# Editing a minibinder against an archaeal SCP2 domain-containing protein

The target, from an SCP2 domain-containing protein of a Thermoplasmata archaeon: MKFPSQPWGDALRAAVNRDTEYADAARGWEGDILLRVTGDAVDAPAPGIHLDLANGQCRGARFVSDSRSTESEFVFEASAENWQRVLARQIDPVQAIMGGTLKVRGNMAKLLRFTRAARQLVHDVGSIPVE

The starting minibinder, 71 residues long: SMTIKEKVRARLKRVRNTVLDHKFQIALLKQNMPGDGEAQKEIKGLEKALPKAEAELKIVEAEYAKVEAEN

The predicted pose of the binder on its target:
Amino acid sequence: MKFPSQPWGDALRAAVNRDTEYADAARGWEGDILLRVTGDAVDAPAPGIHLDLANGQCRGARFVSDSRSTESEFVFEASAENWQRVLARQIDPVQAIMGGTLKVRGNMAKLLRFTRAARQLVHDVGSIPVE
Amino acid sequence: SMTIKEKVRARLKRVRNTVLDHKFQIALLKQNMPGDGEAQKEIKGLEKALPKAEAELKIVEAEYAKVEAEN
């Protein structure tokens, strides 16, 4: 599957919804997350996947061809090259964030209360086969 | 009513998650709040707690290996 795309988003939604570790860790979470691919130019389109997440379930995973106008409480973003490294499981989620390969933006106080859920979400992202 | 093997596996999972959570929290804070004084206090606290969590993990991993080697 190509990333990002609607078929990829559908696969992620299914993976999250069958992941009992995510469900346990994400109890009480309600908030959207945008997976965004950044370009080189300031005005470049930023395709992505918008995730509607509530209480251990993904209620929607919508492909957006240009996420610059998409509002989301949290954003996980990287270049296309860096997303490929994450998706190919070439880099562990913690190292991806520490090294700047994957950037996470949003309300840190809220996110820090749900770190296991965030780690499990990135694990599930890495479980989806890509081209 | 859990067996001894199940209790050790559950403890191992919990301790692994603690270590990974500490590392992930440090990473998020360093990435998002590098100049924030409250965040630096939190990072220092987590960095101080991390060796203790890692030491516990080594103990539990050894126990898990013994339990898995036994029938």

The target site is mostly helical. Val94, Ile97, Met98, Met108, Leu111 and Leu112 form a hydrophobic surface, with accessible backbone at Leu102 and Val104 and polar side chains at Glu21, Thr115, Arg116 and Arg119. The binder lays its first helix across this site.

Structures and binding outcomes here are all computed, and none has been measured. Each design edits the best binder so far, called the reference.

## 1. Leu29Ala

Binder Leu29 rests against target Leu112. What does trimming it to alanine do?

Prediction: The design comes out far behind, with no reliable binding pose. Alanine is probably too short to cover Leu112.

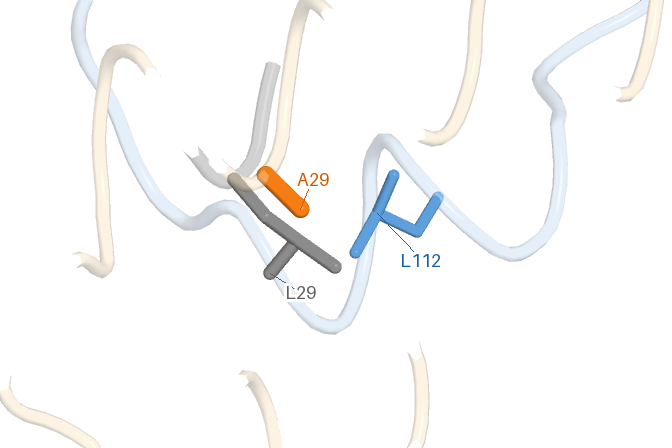
Leu29Ala beside target Leu112, with the old side chain gray, the new one orange and the target's residues blue. In every panel, a dashed line is a polar contact in that particular model; the text counts only contacts that most of the models share.

## 2. Ala27Ile/Leu28Phe

Binder Ala27 touches target Ile97 and Met98, while Leu28 sits among target Ile97, Val104, Leu111 and Leu112. What if both grow?

Prediction: The pair is expected to reduce affinity sharply, and no convincing complex forms. Crowding is plausible, though neither edit can be singled out.

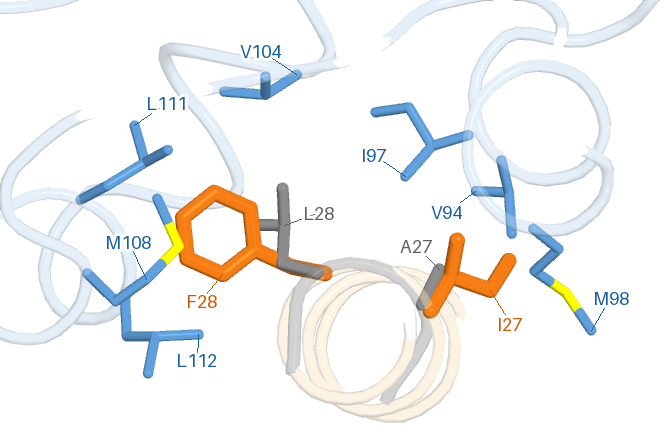
Ala27Ile/Leu28Phe laid onto the reference pose, near target Ile97, Met98, Val104 and Leu112.

## 3. Glu70Met

Binder Glu70 lies in the C-terminal loop, without lasting target contact. Does methionine there matter?

Prediction: This design comes out ahead and becomes the reference. Met70 makes no lasting contact either. Binder Phe24 now reaches target Pro93, but the contacts offer no direct explanation.

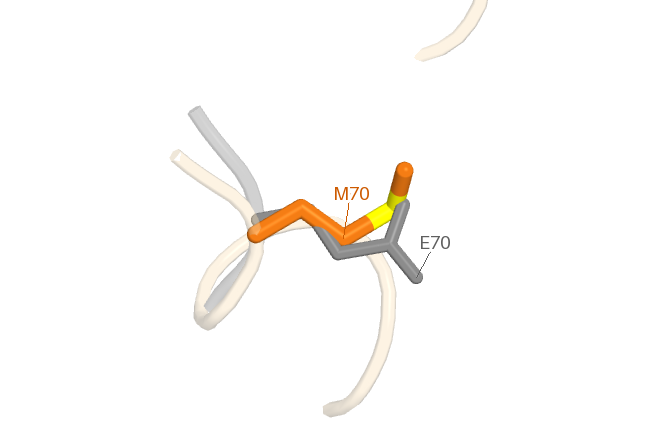
Glu70Met, with no target residue near enough to draw.

## 4. Ala69Glu

Ala69, in the binder's second helix, also lacks a steady target partner. What does a negative charge do?

Prediction: The design stays about level and is not kept. Glu69 likewise finds no partner.

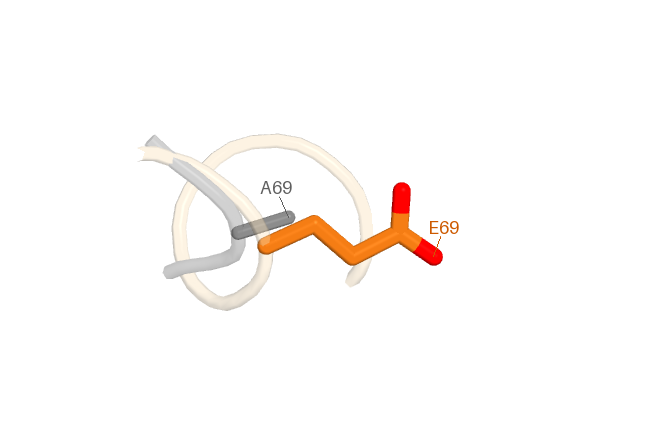
Ala69Glu, with no target residue in range.

## 5. Ala27Met

Binder Ala27 faces target Ile97 and Met98. How does a long, flexible methionine fare?

Prediction: It falls far behind, and the binder has no dependable placement. The helix may lie too close to the target here for much more than a methyl group.

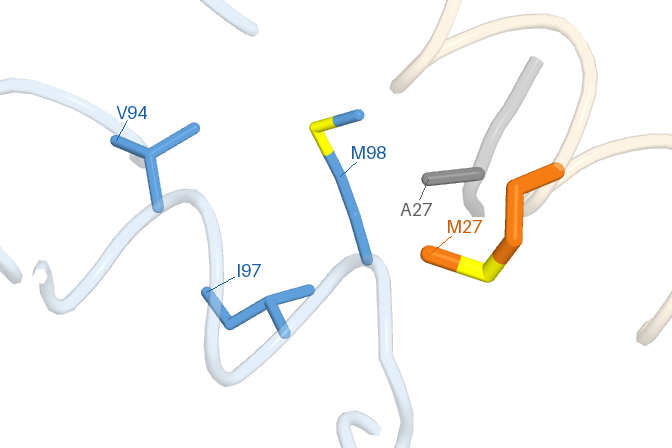
Ala27Met with target Val94, Ile97 and Met98.

## 6. Lys30Phe

Lys30, on the binder's first helix, only grazes target Met98. What does an aromatic ring change?

Prediction: The edit is expected to enhance affinity and joins the reference. Phe30 settles against Met98, and this favorable pairing of ring and methionine likely explains the gain. Binder Lys13 also packs against target Glu21, while Phe24 leaves target Pro93.

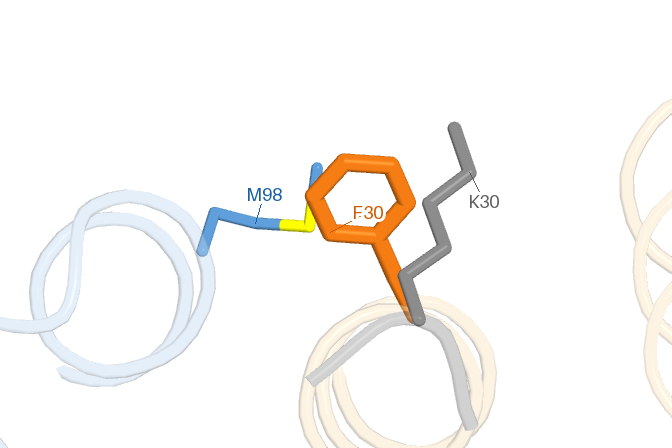
Lys30Phe beside target Met98.

## 7. Ala27Ile/Phe30Gln

Binder Ala27 and Phe30 both touch target Met98, and Ala27 also meets Ile97. What follows from isoleucine and glutamine in their places?

Prediction: Expected affinity drops steeply, with no trustworthy pose. Bulk at 27, loss of the ring at 30, or both could be responsible.

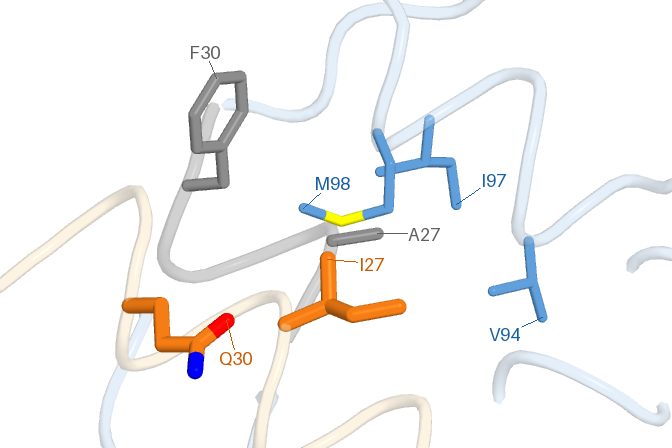
Ala27Ile/Phe30Gln with target Val94, Ile97 and Met98.

## 8. Leu20Glu

Binder Leu20 lies against the positively charged target Arg119. What happens with an acidic side chain?

Prediction: Little changes, and the reference stands. Glu20 touches Arg119 without forming a salt bridge, so it seems merely to replace leucine's packing.

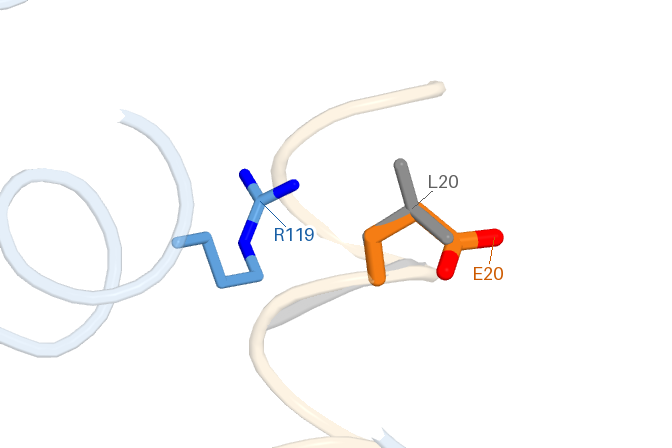
Leu20Glu beside target Arg119.

## 9. Ala27Val

Valine adds just two methyl groups to binder Ala27, next to target Ile97 and Met98. How does it compare?

Prediction: Valine comes out far behind, leaving the pose uncertain. Even modest growth appears to crowd this spot, and valine also suits helices less well than alanine.

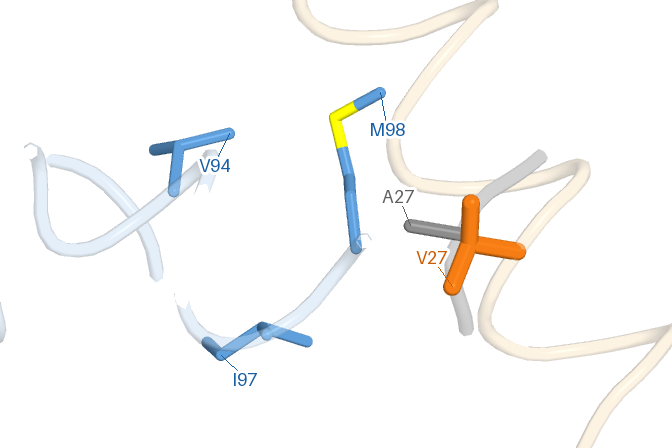
Ala27Val with target Val94, Ile97 and Met98.

## 10. Gln25Asn

Binder Gln25 touches target Leu112 and Thr115, hydrogen bonding to Thr115 and the Leu112 backbone. What if it is one carbon shorter?

Prediction: The design roughly ties and is not adopted. Asn25 keeps everything except the backbone bond, which suggests that bond is dispensable.

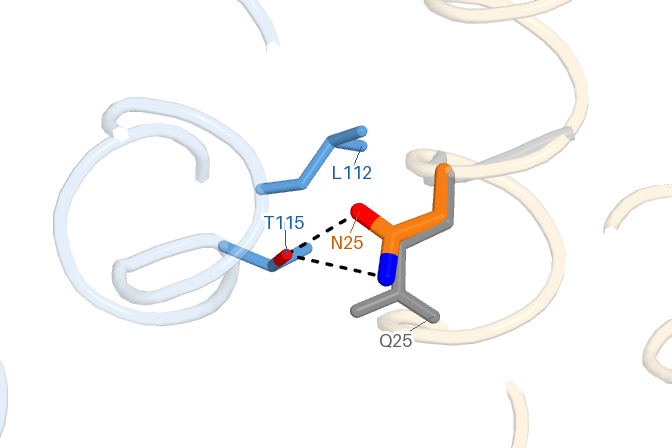
Gln25Asn with target Leu112 and Thr115.

## 11. Gln31Trp

Binder Gln31 hydrogen bonds to the target backbone at Ile97, Leu102 and Val104, and leans on Ile97 and Lys103. What does tryptophan do here?

Prediction: It is expected to reduce affinity. Trp31 instead bonds to the backbone of target Met98 and lies over Gly99 and Gly100, while binder Ala27 loses target Ile97. An indole probably cannot replace an amide that both donates and accepts hydrogen bonds.

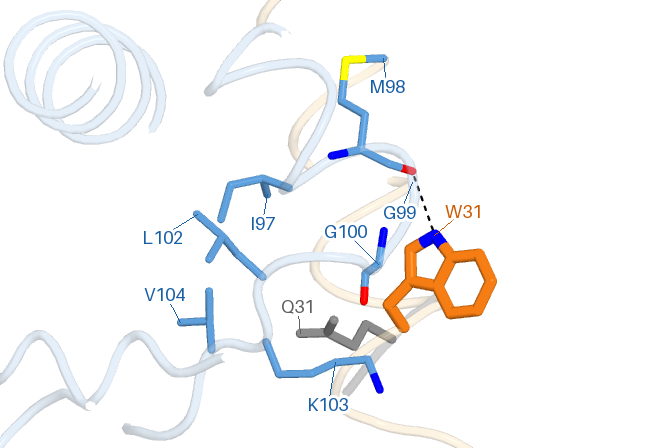
Gln31Trp with target Ile97 through Gly100 and Leu102 through Val104.

## 12. Leu20Ile

Binder Leu20 contacts target Arg119. Does its isomer behave differently?

Prediction: Isoleucine comes out behind. It still touches Arg119, but binder Lys13, Lys23 and Phe24 lose packing against target Glu21, Val94 and Arg119, respectively. Branching nearer the backbone may shift the helix.

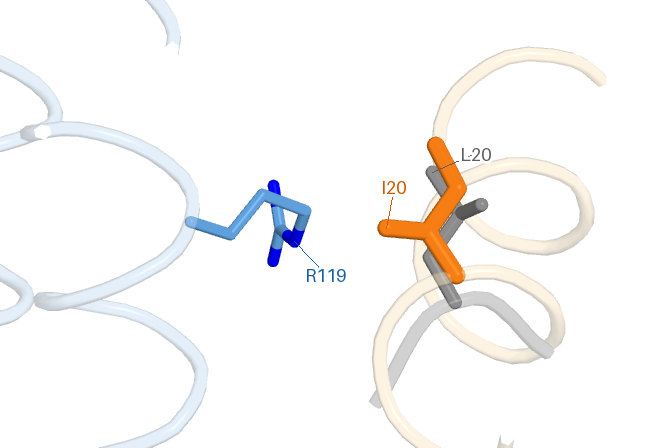
Leu20Ile beside target Arg119.

## 13. Asp21Glu

Binder Asp21 touches target Thr115 and forms a salt bridge with Arg119. What does the same charge do on a longer side chain?

Prediction: A large reduction in affinity is expected. The new glutamate touches target Thr115 and Arg116 but misses the salt bridge, and binder Gln25 loses its bond to the target backbone. Design 10 tolerates that second loss, so the salt bridge is the likelier cause.

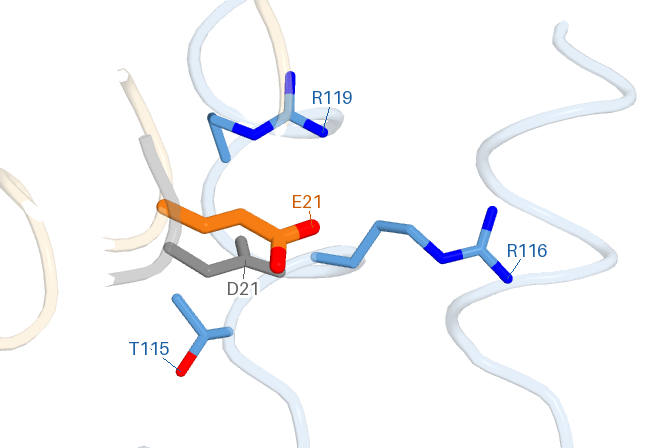
Asp21Glu with target Thr115, Arg116 and Arg119.

## 14. Gln25Leu/Ala27Met

Binder Gln25 bonds to target Leu112 and Thr115, and Ala27 meets target Ile97 and Met98. How do leucine and methionine fare together?

Prediction: The design lands far behind, without a credible pose. Ala27Met does the same alone, so the effect of Leu25 remains unknown.

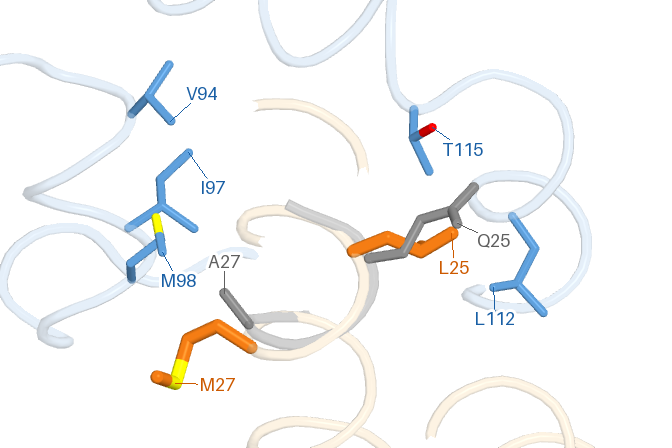
Gln25Leu/Ala27Met with target Ile97, Met98, Leu112 and Thr115.

## 15. Phe24Trp/Met33Phe

Binder Phe24 sits among target Val94, Ile97, Thr115, Ala118 and Arg119. Met33, in the binder loop after the first helix, just brushes target Met108. What do larger aromatics do?

Prediction: The pair comes out ahead and becomes the reference. Trp24 keeps the old ring's partners and adds target Pro93 and Val122, while Phe33 rests on Met108. Wider hydrophobic coverage probably helps, though the credit cannot be divided.

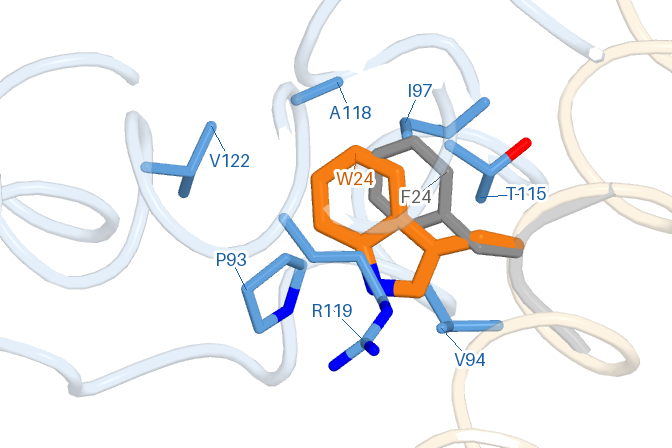
Phe24Trp among target Pro93, Val94, Ile97, Thr115, Ala118, Arg119 and Val122.

## 16. Leu20Phe

Binder Leu20 touches target Arg119, one helical turn from Trp24. What if it too becomes aromatic?

Prediction: This is expected to reduce affinity greatly. Phe20 adds target Val94 and Val122, but Trp24 trades target Pro93 for Phe76, and binder Asn17 loses target Arg116. The rings may compete for the same surface.

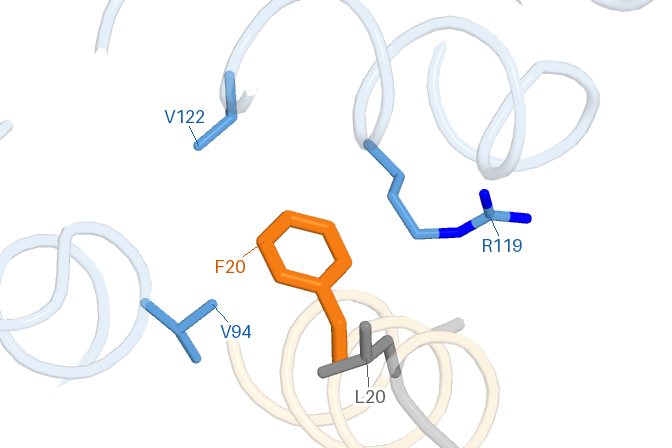
Leu20Phe with target Val94, Arg119 and Val122.

## 17. Ala27Tyr

Binder Ala27 still meets target Ile97 and Met98. How does tyrosine compare?

Prediction: It trails far behind, and no reliable complex emerges. As with methionine and valine, lack of room is the likely reason.

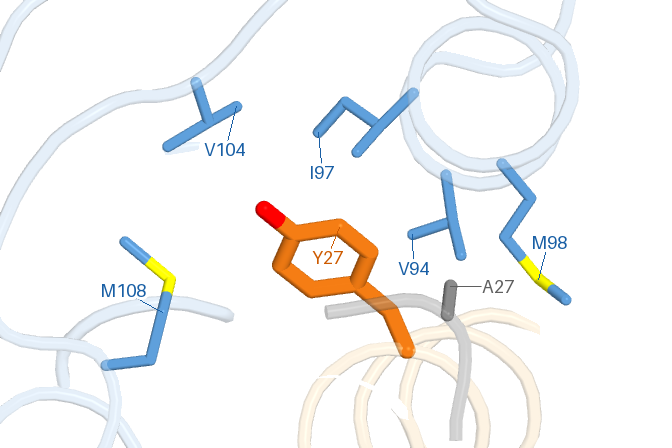
Ala27Tyr with target Val94, Ile97, Met98, Val104 and Met108.

## 18. Ile26Val

Binder Ile26 makes only glancing contact with target Met98. Does removing a carbon matter?

Prediction: The result is about even, so the reference stays. Val26 also just skims Met98, which suggests a peripheral position. Binder Lys13 loses packing against target Glu21 and nears the like-charged Arg116, without evident cost.

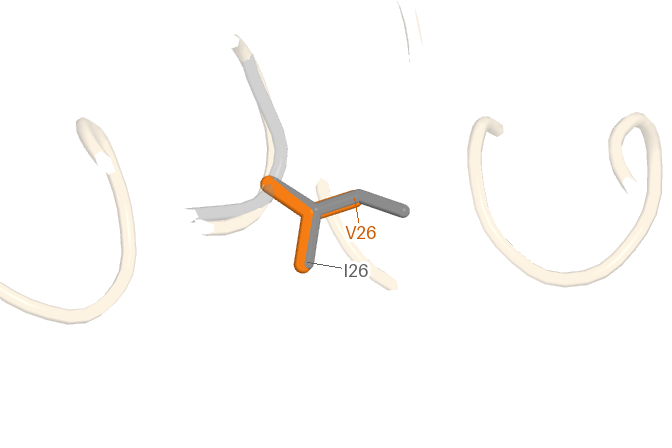
Ile26Val, with no target residue close enough to show.

## Which design is best overall?

Design 15, carrying Phe24Trp/Lys30Phe/Met33Phe/Glu70Met, comes out far ahead of the start in the prediction, with a confidently modelled interface.

Its sequence: SMTIKEKVRARLKRVRNTVLDHKWQIALLFQNFPGDGEAQKEIKGLEKALPKAEAELKIVEAEYAKVEAMN

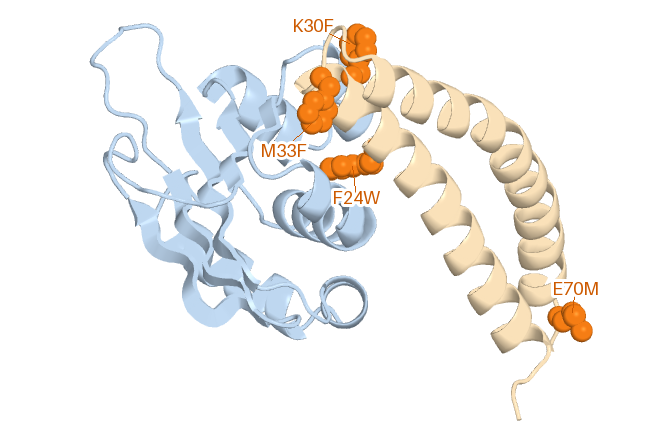
The final complex, with the target pale blue, the binder pale orange and side chains changed from the start as orange spheres.

## What does this target want from a binder?

The predictions favor a helix with a closely fitted hydrophobic face. Binder Ala27 stays small against target Ile97 and Met98, while Leu28 and Leu29 cover target Leu112. An aromatic at binder position 30 suits target Met98, and Trp24 and Phe33 are favored as a pair. Binder Met70 is favored too, for no clear structural reason.

The favored polar anchors are binder Asp21, paired with target Arg119, and Gln31, whose amide meets the target backbone. Binder positions 25 and 26 tolerate slightly shorter side chains, and position 20 accepts leucine or glutamate.

In the binder, the predictions argue against enlarging Ala27, cutting Leu29 to alanine, lengthening Asp21, placing tryptophan at 31, or putting isoleucine or phenylalanine at 20.